Researcher: The target is the Tat (twin-arginine translocation) pathway signal sequence.

Target sequence: MPSTRRRFLVQTSSLGGLALLAGCAGLNADTPTIATLEIALENATEDAHIFHIAVETADGLGQWDSREVPPETREVVEREPDAEYDSVVIHGVVDEQTTRGEILDMDGTDRTEICPRIIFQYNTGSDPTILQSSDIRC

Starting antibody Fv, numbered sequentially along each chain: VH: QVQLQESGPGLVKPSETLSLTCAVSGHSISSLGLWGWIRQPPGRGLEWIGSIRYTGTTYTNPSLKSRATISVDTSKNQFSLKLNSVTAADTAVYYCARLGRLAWDEEYWGQGTLVTVSS VL: DIQLTQSPSFLSASVGDRVTIICRASQGISWFLAWYQQKPGKAPKLLIYADFILQSGVPSRFSGSGSGTEFTLTISSLQPEDFATYYCQQHYSFPFTFGQGTKVEIK

Predicted structure:
């Protein structure tokens, strides 16, 4: 059971300031879609743990997937949500602790599709985290 | 501060066993991590020999698996390499290291020790 | 086993140049590639882990990118202390393997 009362450790948009204009919301028709979402489940502890993940889109929360990950190893899971990136949330649970991550379009390019890469790590003495790689290229 | 130090004979005769020990200070070997051996022939590239976890679980390069044995002694905070039936092709600088596998794993290397295989 | 092939094997460059080194994997390794710098007589020094995670104390002129089978180390403005041999290494699966190295020399 996680004991922290801080907000979950999720990667937030580096554009959290007012740089995002209201007009950006009107660009949803041109918003890149996620072709492939790659999630690395990293168990940085001494014990095996079951990692649970689900991908939420505008259509709702997807099916949960559960993977037992041995100590000091990783397992990679792929999804093809075919959804606009800003409608996608990754939900994670490990050792009864929850985390979530939103998908970022890291540099606002003219891409029609992006292929985000996610690390969902559980480490001894820390809350679980979800982080996104800055490389979104397919 | 963490230090890894290789020790062992610098000269080994052909057909004999190369034996090296890595002493770890400033960090407990009885912890998560991969404790590894890497070698580099003079003027050549790097070759991973193998790694061991403090529990005794080993991973060995298939090219060396028949000849290489890696062991750990947690009471001495050390791990070791034995390489049997050496030839001149085994002449190299041998490094011990704590190798990373997962994101943000800490990595430490010894300074290396040259082992020459010669009559 | 996953083979890593670096290109070029050798390059000559001047201080201030942008340098790009490519590492190609024989099969997909996601983004689990590290970059090392090695100077003569010294142990390899880890620069970048998991494709883009810059190690503490490594200058920001070093960067990594790539995924799958092709990865790039970039030095945005080469400095005198950057003349060295660079190795990629995959940490996706055992056995861990290294590229053959790229020697960067002063022009």
């Amino acid at each position: 059971m996680p004991s922290t009362r801080r907000r979950f450790l999720v990667q937030t948009s580096s554009l959290g300031g007012l740089a995002l204009l209201a007009g950006c919301a009107g660009l949803n028709a041109d918003t890149p879609t996620i072709a492939t979402l790659e999630i690395a489940l990293e168990n940085a502890t001494e014990d095996a743990h079951i990692f649970h993940i689900a991908v939420e889109t505008a259509d709702g929360l997807g099916q949960w997937d559960s993977r037992e990950v041995p100590p000091e190893t990783r397992e990679v899971v792929e999804r093809e949500p075919d959804a606009e990136y800003d409608s996608v949330v990754i939900h994670g649970v490990v050792d009864e602790q929850t985390t979530r991550g939103e998908i970022l379009d890291m540099d606002g390019t003219d891409r029609t599709e992006i292929c985000p890469r996610i690390i969902f790590q559980y480490n001894t003495g820390s809350d679980p985290t979800i982080l996104q790689s800055s490389d979104i290229r397919c | 501060q963490v230090q890894l130090q290789e020790s062992g004979p610098g000269l080994v005769k052909p057909s004999e066993t190369l034996s090296l020990t890595c002493a770890v200070s400033g960090h407990s070997i009885s912890s998560l991590g991969l404790w590894g051996w890497i070698r580099q022939p003079p003027g050549r590239g790097l070759e991973w020999i193998g790694s061991i976890r403090y529990t005794g679980t080993t991973y060995t390069n298939p090219s060396l698996k028949s000849r290489a044995t890696i062991s750990v002694d947690t009471s001495k905070n050390q791990f070791s390499l034995k390489l049997n039936s050496v030839t001149a092709a085994d002449t190299a600088v041998y490094y011990c290291a704590r190798l990373g596998r997962l994101a943000w794993d800490e990595e430490y290397w010894g300074q290396g020790t040259l082992v020459t295989v010669s009559s | 086993d996953i083979q890593l092939t670096q290109s070029p094997s050798f390059l000559s460059a001047s201080v201030g140049d942008r340098v790009t080194i490519i590492c190609r994997a024989s099969q997909g390794i996601s983004w689990f590639l590290a970059w090392y710098q090695q100077k003569p007589g010294k142990a390899p020094k880890l620069l970048i882990y998991a494709d883009f995670i810059l190690q503490s104390g490594v200058p920001s002129r070093f960067s990594g990118s790539g995924s799958g089978t092709e990865f790039t180390l970039t030095i945005s403005s080469l400095q005198p202390e950057d003349f060295a041999t660079y190795y990629c290494q995959q940490h996706y699966s055992f056995p861990f393997t290294f590229g053959q190295g790229t020697k960067v020399e002063i022009k």

Modeller: All structures and binding outcomes here are computed predictions rather than experimental results.

Researcher: What happens in the first step, with VH L102I and VL S30H?

Modeller: The pair is predicted to impair binding. VH L102, in CDR-H3, lies against target E42, A44, E72, T73 and R74, while VL S30, in CDR-L1, only grazes target E38. The variant cannot be placed reliably, so its contacts offer no explanation. The starting Fv remains the working design.

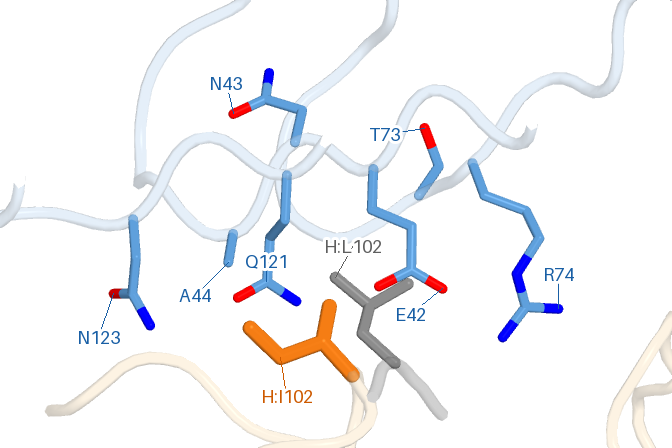
VH L102I is overlaid on the earlier pose near target E42, A44 and R74, with the old side chain gray, the new one orange and target residues blue. Each close-up shows one of several predicted models, with close polar atoms joined by dashes; the discussion ignores those that don't recur across predictions.

Researcher: What about VL S30P alone?

Modeller: It is predicted to impair binding and is dropped. Serine makes only slight contact with target E38, and the variant's pose is uncertain. Proline restricts the backbone and might distort the loop, but that is conjecture.

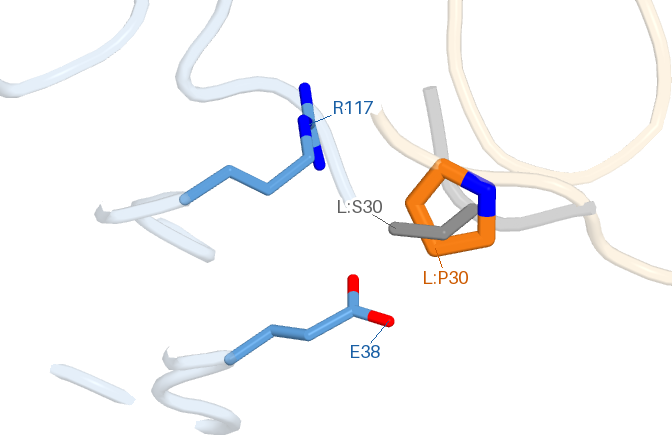
VL S30P is overlaid on the earlier pose beside target E38 and R117.

Researcher: How do VH W104N and VL F52S fare?

Modeller: Together they are predicted to improve binding. In CDR-H3, tryptophan rests against target Q121 and L131, whereas asparagine hydrogen-bonds to Q121. In CDR-L2, phenylalanine leans on target S133, whereas serine forms hydrogen bonds with S133, S134 and the D135 backbone. VL W31 also trades packing against target E38 and I118 for a hydrogen bond to E38. Small polar side chains may suit these polar patches, though neither swap is isolated. Both enter the working design.

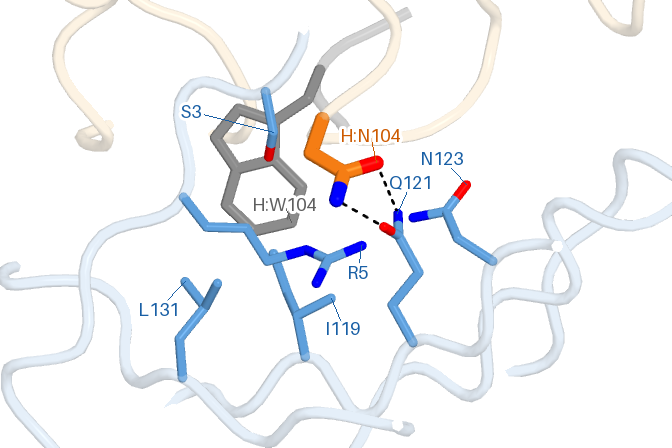
VH W104N is shown with target Q121, N123 and L131.

Researcher: And VH N104Y with VL S56H?

Modeller: This step is predicted to impair binding, so neither swap stays. Tyrosine loses asparagine's hydrogen bond to target Q121 and finds no lasting replacement. VL position 56, in CDR-L2, has no persistent target contact with either residue. The lost bond is a plausible cause, although an indirect effect of histidine remains possible.

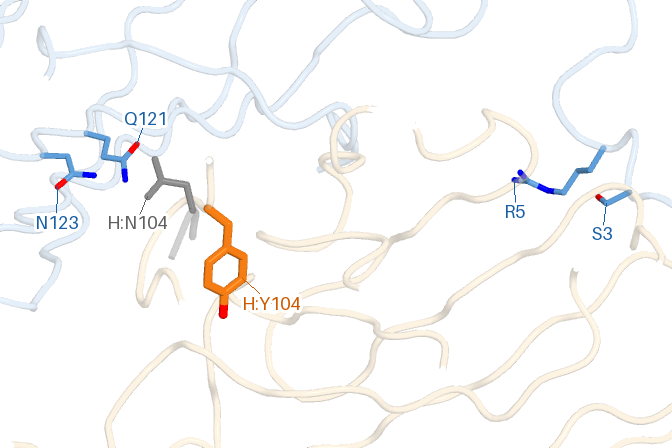
VH N104Y appears with target S3, R5 and Q121.

Researcher: What does VL I53F do?

Modeller: This swap is predicted to improve binding and is kept. In CDR-L2, isoleucine touches target L131 and S133; phenylalanine retains those contacts and also reaches I119 and Q132. The broader ring probably covers this partly hydrophobic surface better, outweighing the loss of a hydrogen bond from VL S52 to the target S134 backbone.

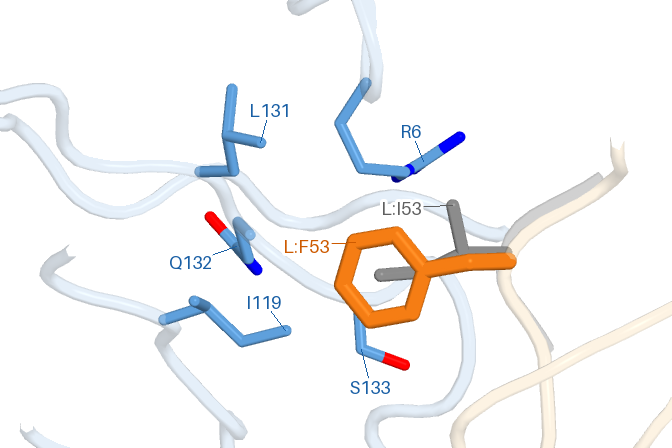
VL I53F is shown among target I119, L131, Q132 and S133.

Researcher: What comes of VH L32R plus VL Y92D?

Modeller: The combination is predicted to improve binding. In CDR-H1, arginine preserves leucine's contacts with target T45, E46 and E72, while adding contact with A44 and a hydrogen bond to its backbone. Its positive charge may suit the neighboring glutamates. In CDR-L3, aspartate, like tyrosine, only brushes target R74, though VL H91 gains a hydrogen bond to that residue. Either swap could contribute, and both are carried forward.

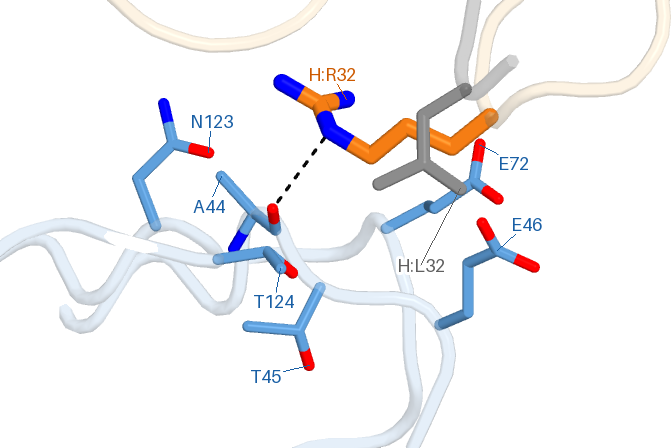
VH L32R is drawn with target A44, T45, E46 and E72.

Researcher: Suppose the swaps are VH R32K and VH R53K?

Modeller: They are predicted to impair binding severely, and both arginines stay. VH K32 gives up the patch around target A44, including the backbone bond, and touches target N123 instead. In CDR-H2, VH K53 keeps arginine's salt bridge to target E72 and adds one to E46, but VH Y54 loses its hold on E46. VL W31 also loses its bond to target E38. Preserving charge is apparently insufficient; arginine's reach and hydrogen-bonding geometry may matter.

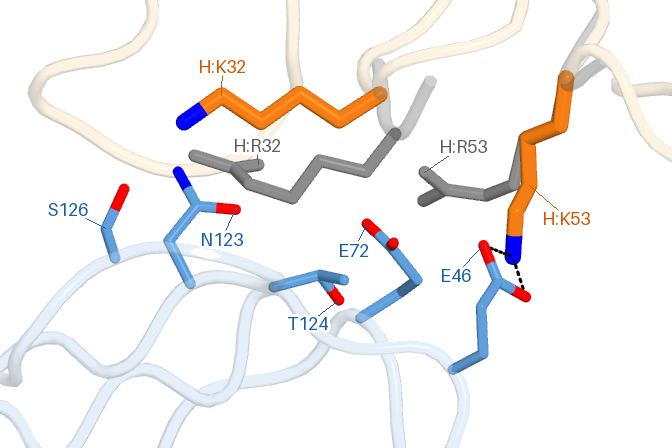
VH R32K and VH R53K appear near target E46, E72 and N123, with the old binder overlaid on the new pose.

Researcher: How about VH R32G with VH A103S?

Modeller: These swaps are predicted to impair binding. Glycine loses arginine's bond to the target A44 backbone and most of its packing, leaving a faint contact with E46. In CDR-H3, serine keeps alanine's backbone bond to target E42 and contact with I119, and adds a side-chain bond to E42, but loses the backbone bond to Q121. The pose also shifts, further blurring the cause. Neither is kept.

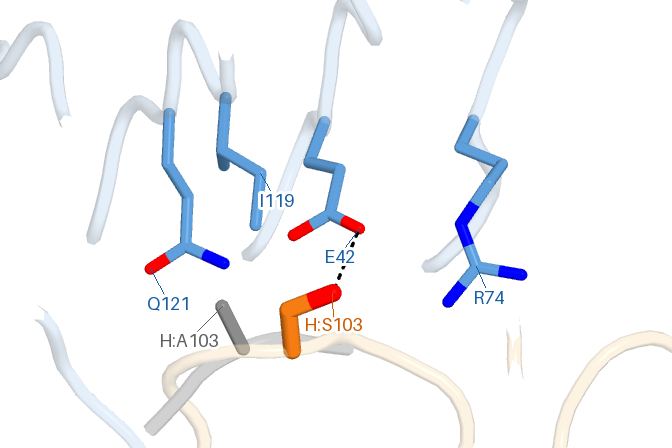
VH A103S is shown beside target E42, I119 and Q121.

Researcher: What follows from VL W31Y and VL F32W?

Modeller: This CDR-L1 pair is predicted to impair binding greatly and is discarded. VL W31 hydrogen-bonds to target E38 and lies against A40, R117 and I119; tyrosine merely touches E38 and R117. At VL position 32, tryptophan keeps phenylalanine's contact with target R74 but exchanges V76 for A40 and I119. The binder moves, and VH R32 loses its bond to target A44. The placement of the larger ring may matter to the overall fit.

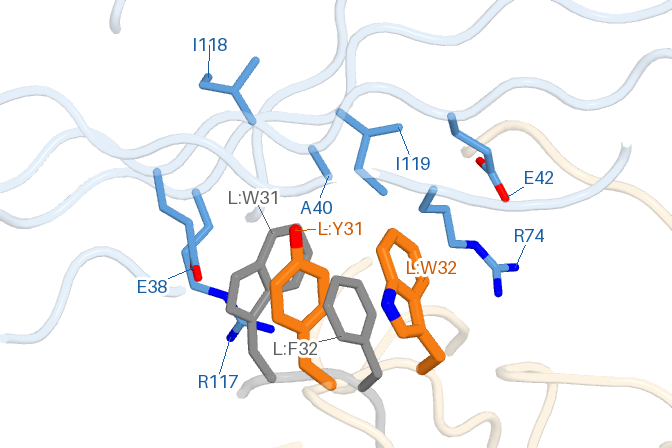
VL W31Y and VL F32W are drawn with target E38, A40, R74, R117 and I119.

Researcher: And VL F32I together with VL F53H?

Modeller: That step is predicted to impair binding sharply. VL F32 rests on target R74 and V76, and VL F53 on target I119, Q132 and S133. A smaller aliphatic group and a more polar ring might cover those surfaces poorly, but there is no dependable pose to confirm it. Both phenylalanines remain.

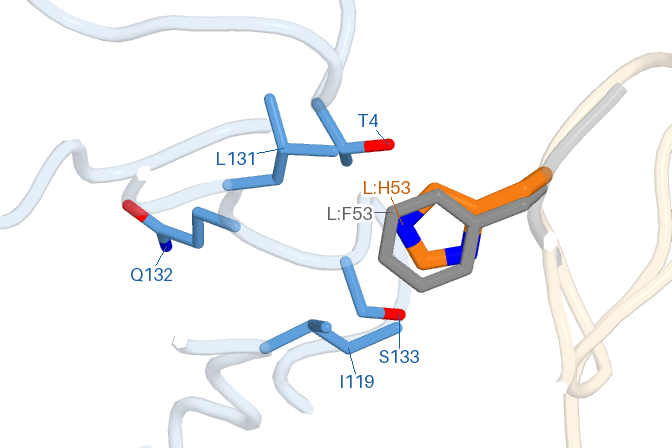
VL F53H is overlaid on the earlier pose near target I119, Q132 and S133.

Researcher: What is the effect of VH L102S and VL F53M?

Modeller: They are predicted to impair binding, leaving the working design as it is. Serine replaces leucine's broad contact across target E42, A44 and E72 through R74 with a hydrogen bond to Q121. Methionine retains only target S133 among phenylalanine's partners. The binder repositions, taking VH R32 away from target A44. Reduced packing at either site could be responsible.

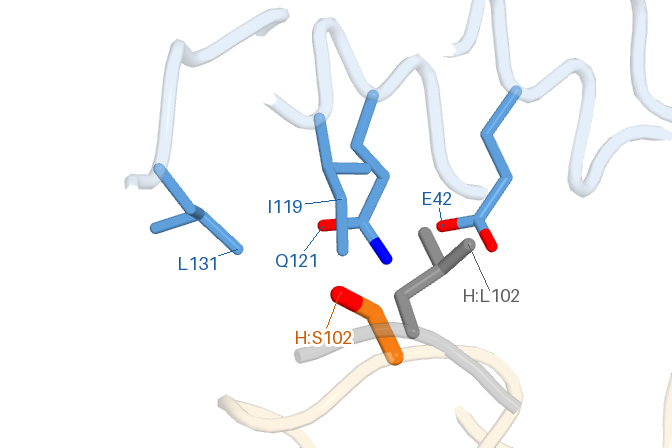
VH L102S appears near target E42 and Q121, with the old binder overlaid on the new pose.

Researcher: How does VL W31Y do alongside VL S52Y?

Modeller: The pair is predicted to impair binding by a wide margin and is set aside. VL Y31 just skims target E38, without tryptophan's hydrogen bond or packing. VL Y52 loses serine's bonds to target S133 and S134 and makes no stable contact, perhaps because it is too bulky. The pose changes, and the salt bridge between VL D51 and target R117 disappears. Both steps containing VL W31Y fare badly, but neither isolates it.

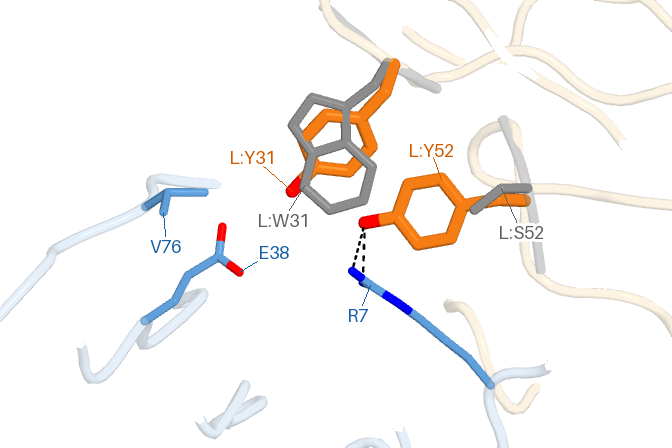
VL W31Y and VL S52Y appear with target R7, E38 and V76, with the old binder overlaid on the new pose.

Researcher: What about VH L102M by itself?

Modeller: Methionine is predicted to impair binding, so leucine stays. It keeps most of leucine's partners and adds target N43, but loses R74; VL D51 also stops packing against target D135. Since methionine is hydrophobic too, leucine's particular shape probably matters. That fits the steps containing isoleucine and serine here.

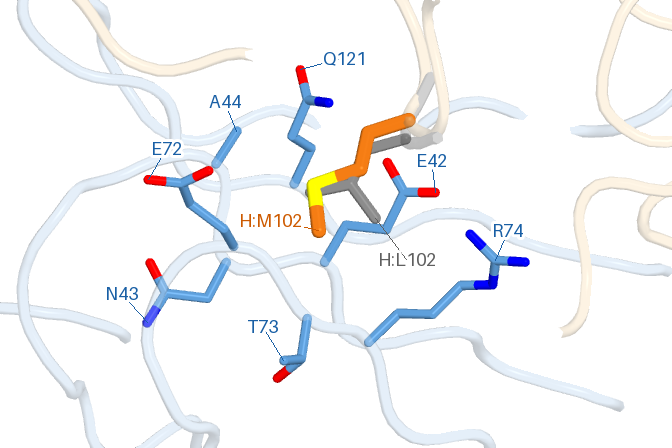
VH L102M is shown among target E42, N43, A44 and R74.

Researcher: What happens with VH Y54H and VL P95L?

Modeller: These are predicted to improve binding, and both join the working design. In CDR-H2, histidine touches and hydrogen-bonds to target E46, just as tyrosine does. In CDR-L3, neither proline nor leucine consistently meets the target. The contacts do not explain the gain or show which swap provides it.

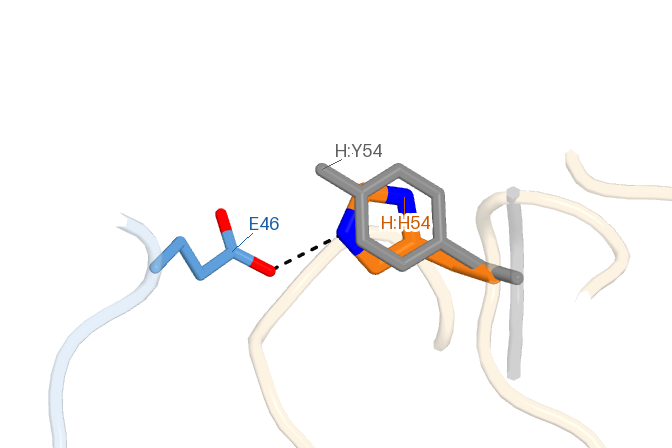
VH Y54H is drawn beside target E46.

Researcher: And VH R53K with VH R101Y?

Modeller: Binding is predicted to be essentially unchanged, and neither swap is adopted. Lysine preserves the salt bridge to target E72. In CDR-H3, tyrosine keeps the backbone bond to target R74 and replaces a close approach of positive charges with packing. That looks helpful, but VH H54 loses packing against target E46, so effects may cancel. Lysine's apparent tolerance here suggests that VH R32K contributes more to the earlier setback with paired lysines.

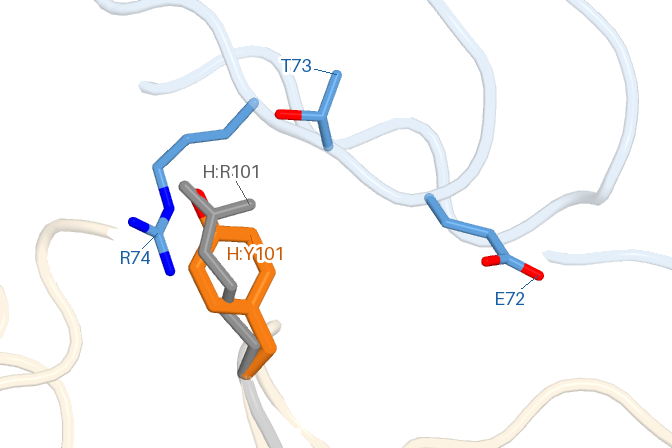
VH R101Y is shown with target E72, T73 and R74.

Researcher: Which design comes out best overall?

Modeller: It carries VH L32R, Y54H and W104N with VL F52S, I53F, Y92D and P95L. It is predicted to bind far better than the starting Fv, and its interface is modelled with confidence.

Its sequence is: VH: QVQLQESGPGLVKPSETLSLTCAVSGHSISSRGLWGWIRQPPGRGLEWIGSIRHTGTTYTNPSLKSRATISVDTSKNQFSLKLNSVTAADTAVYYCARLGRLANDEEYWGQGTLVTVSS VL: DIQLTQSPSFLSASVGDRVTIICRASQGISWFLAWYQQKPGKAPKLLIYADSFLQSGVPSRFSGSGSGTEFTLTISSLQPEDFATYYCQQHDSFLFTFGQGTKVEIK

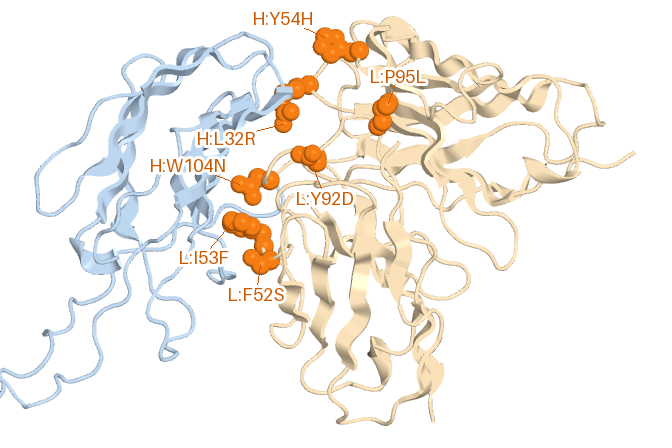
The whole final complex shows the target in pale blue and the binder in pale orange, with side chains that differ from the start as orange spheres.

Researcher: What does this target want from a binder?

Modeller: The predictions favor closely fitted hydrophobic side chains on the target's strands: leucine at VH 102 against target E42, A44 and E72 through R74, tryptophan at VL 31 against target A40, R117 and I119, and phenylalanines at VL 32 near target V76 and VL 53 near target I119 and L131. Single swaps support the choices at VH 102 and VL 53; the others rest on paired changes.

Around that core, they favor polar partners. The target's acidic E46 and E72 patch takes arginine at VH 32, a positive charge at VH 53 and a hydrogen-bonding ring at VH 54. Target R74 meets the backbones of VH R101 and VL H91 and, in the final model, forms a salt bridge with VL D92, as target R117 does with VL D51. Small polar residues appear to suit VL 52, beside target S133 through D135, and VH 104, although that asparagine's partner changes from target Q121 to the T4 backbone.

The predictions argue against proline at VL 30 and, less directly, against bulky rings at VL 52 or VH 104. They also discourage assuming that similar residues are interchangeable: methionine at VH 102, lysine at VH 32 and tyrosine at VL 31 appear only in designs with weaker predicted binding.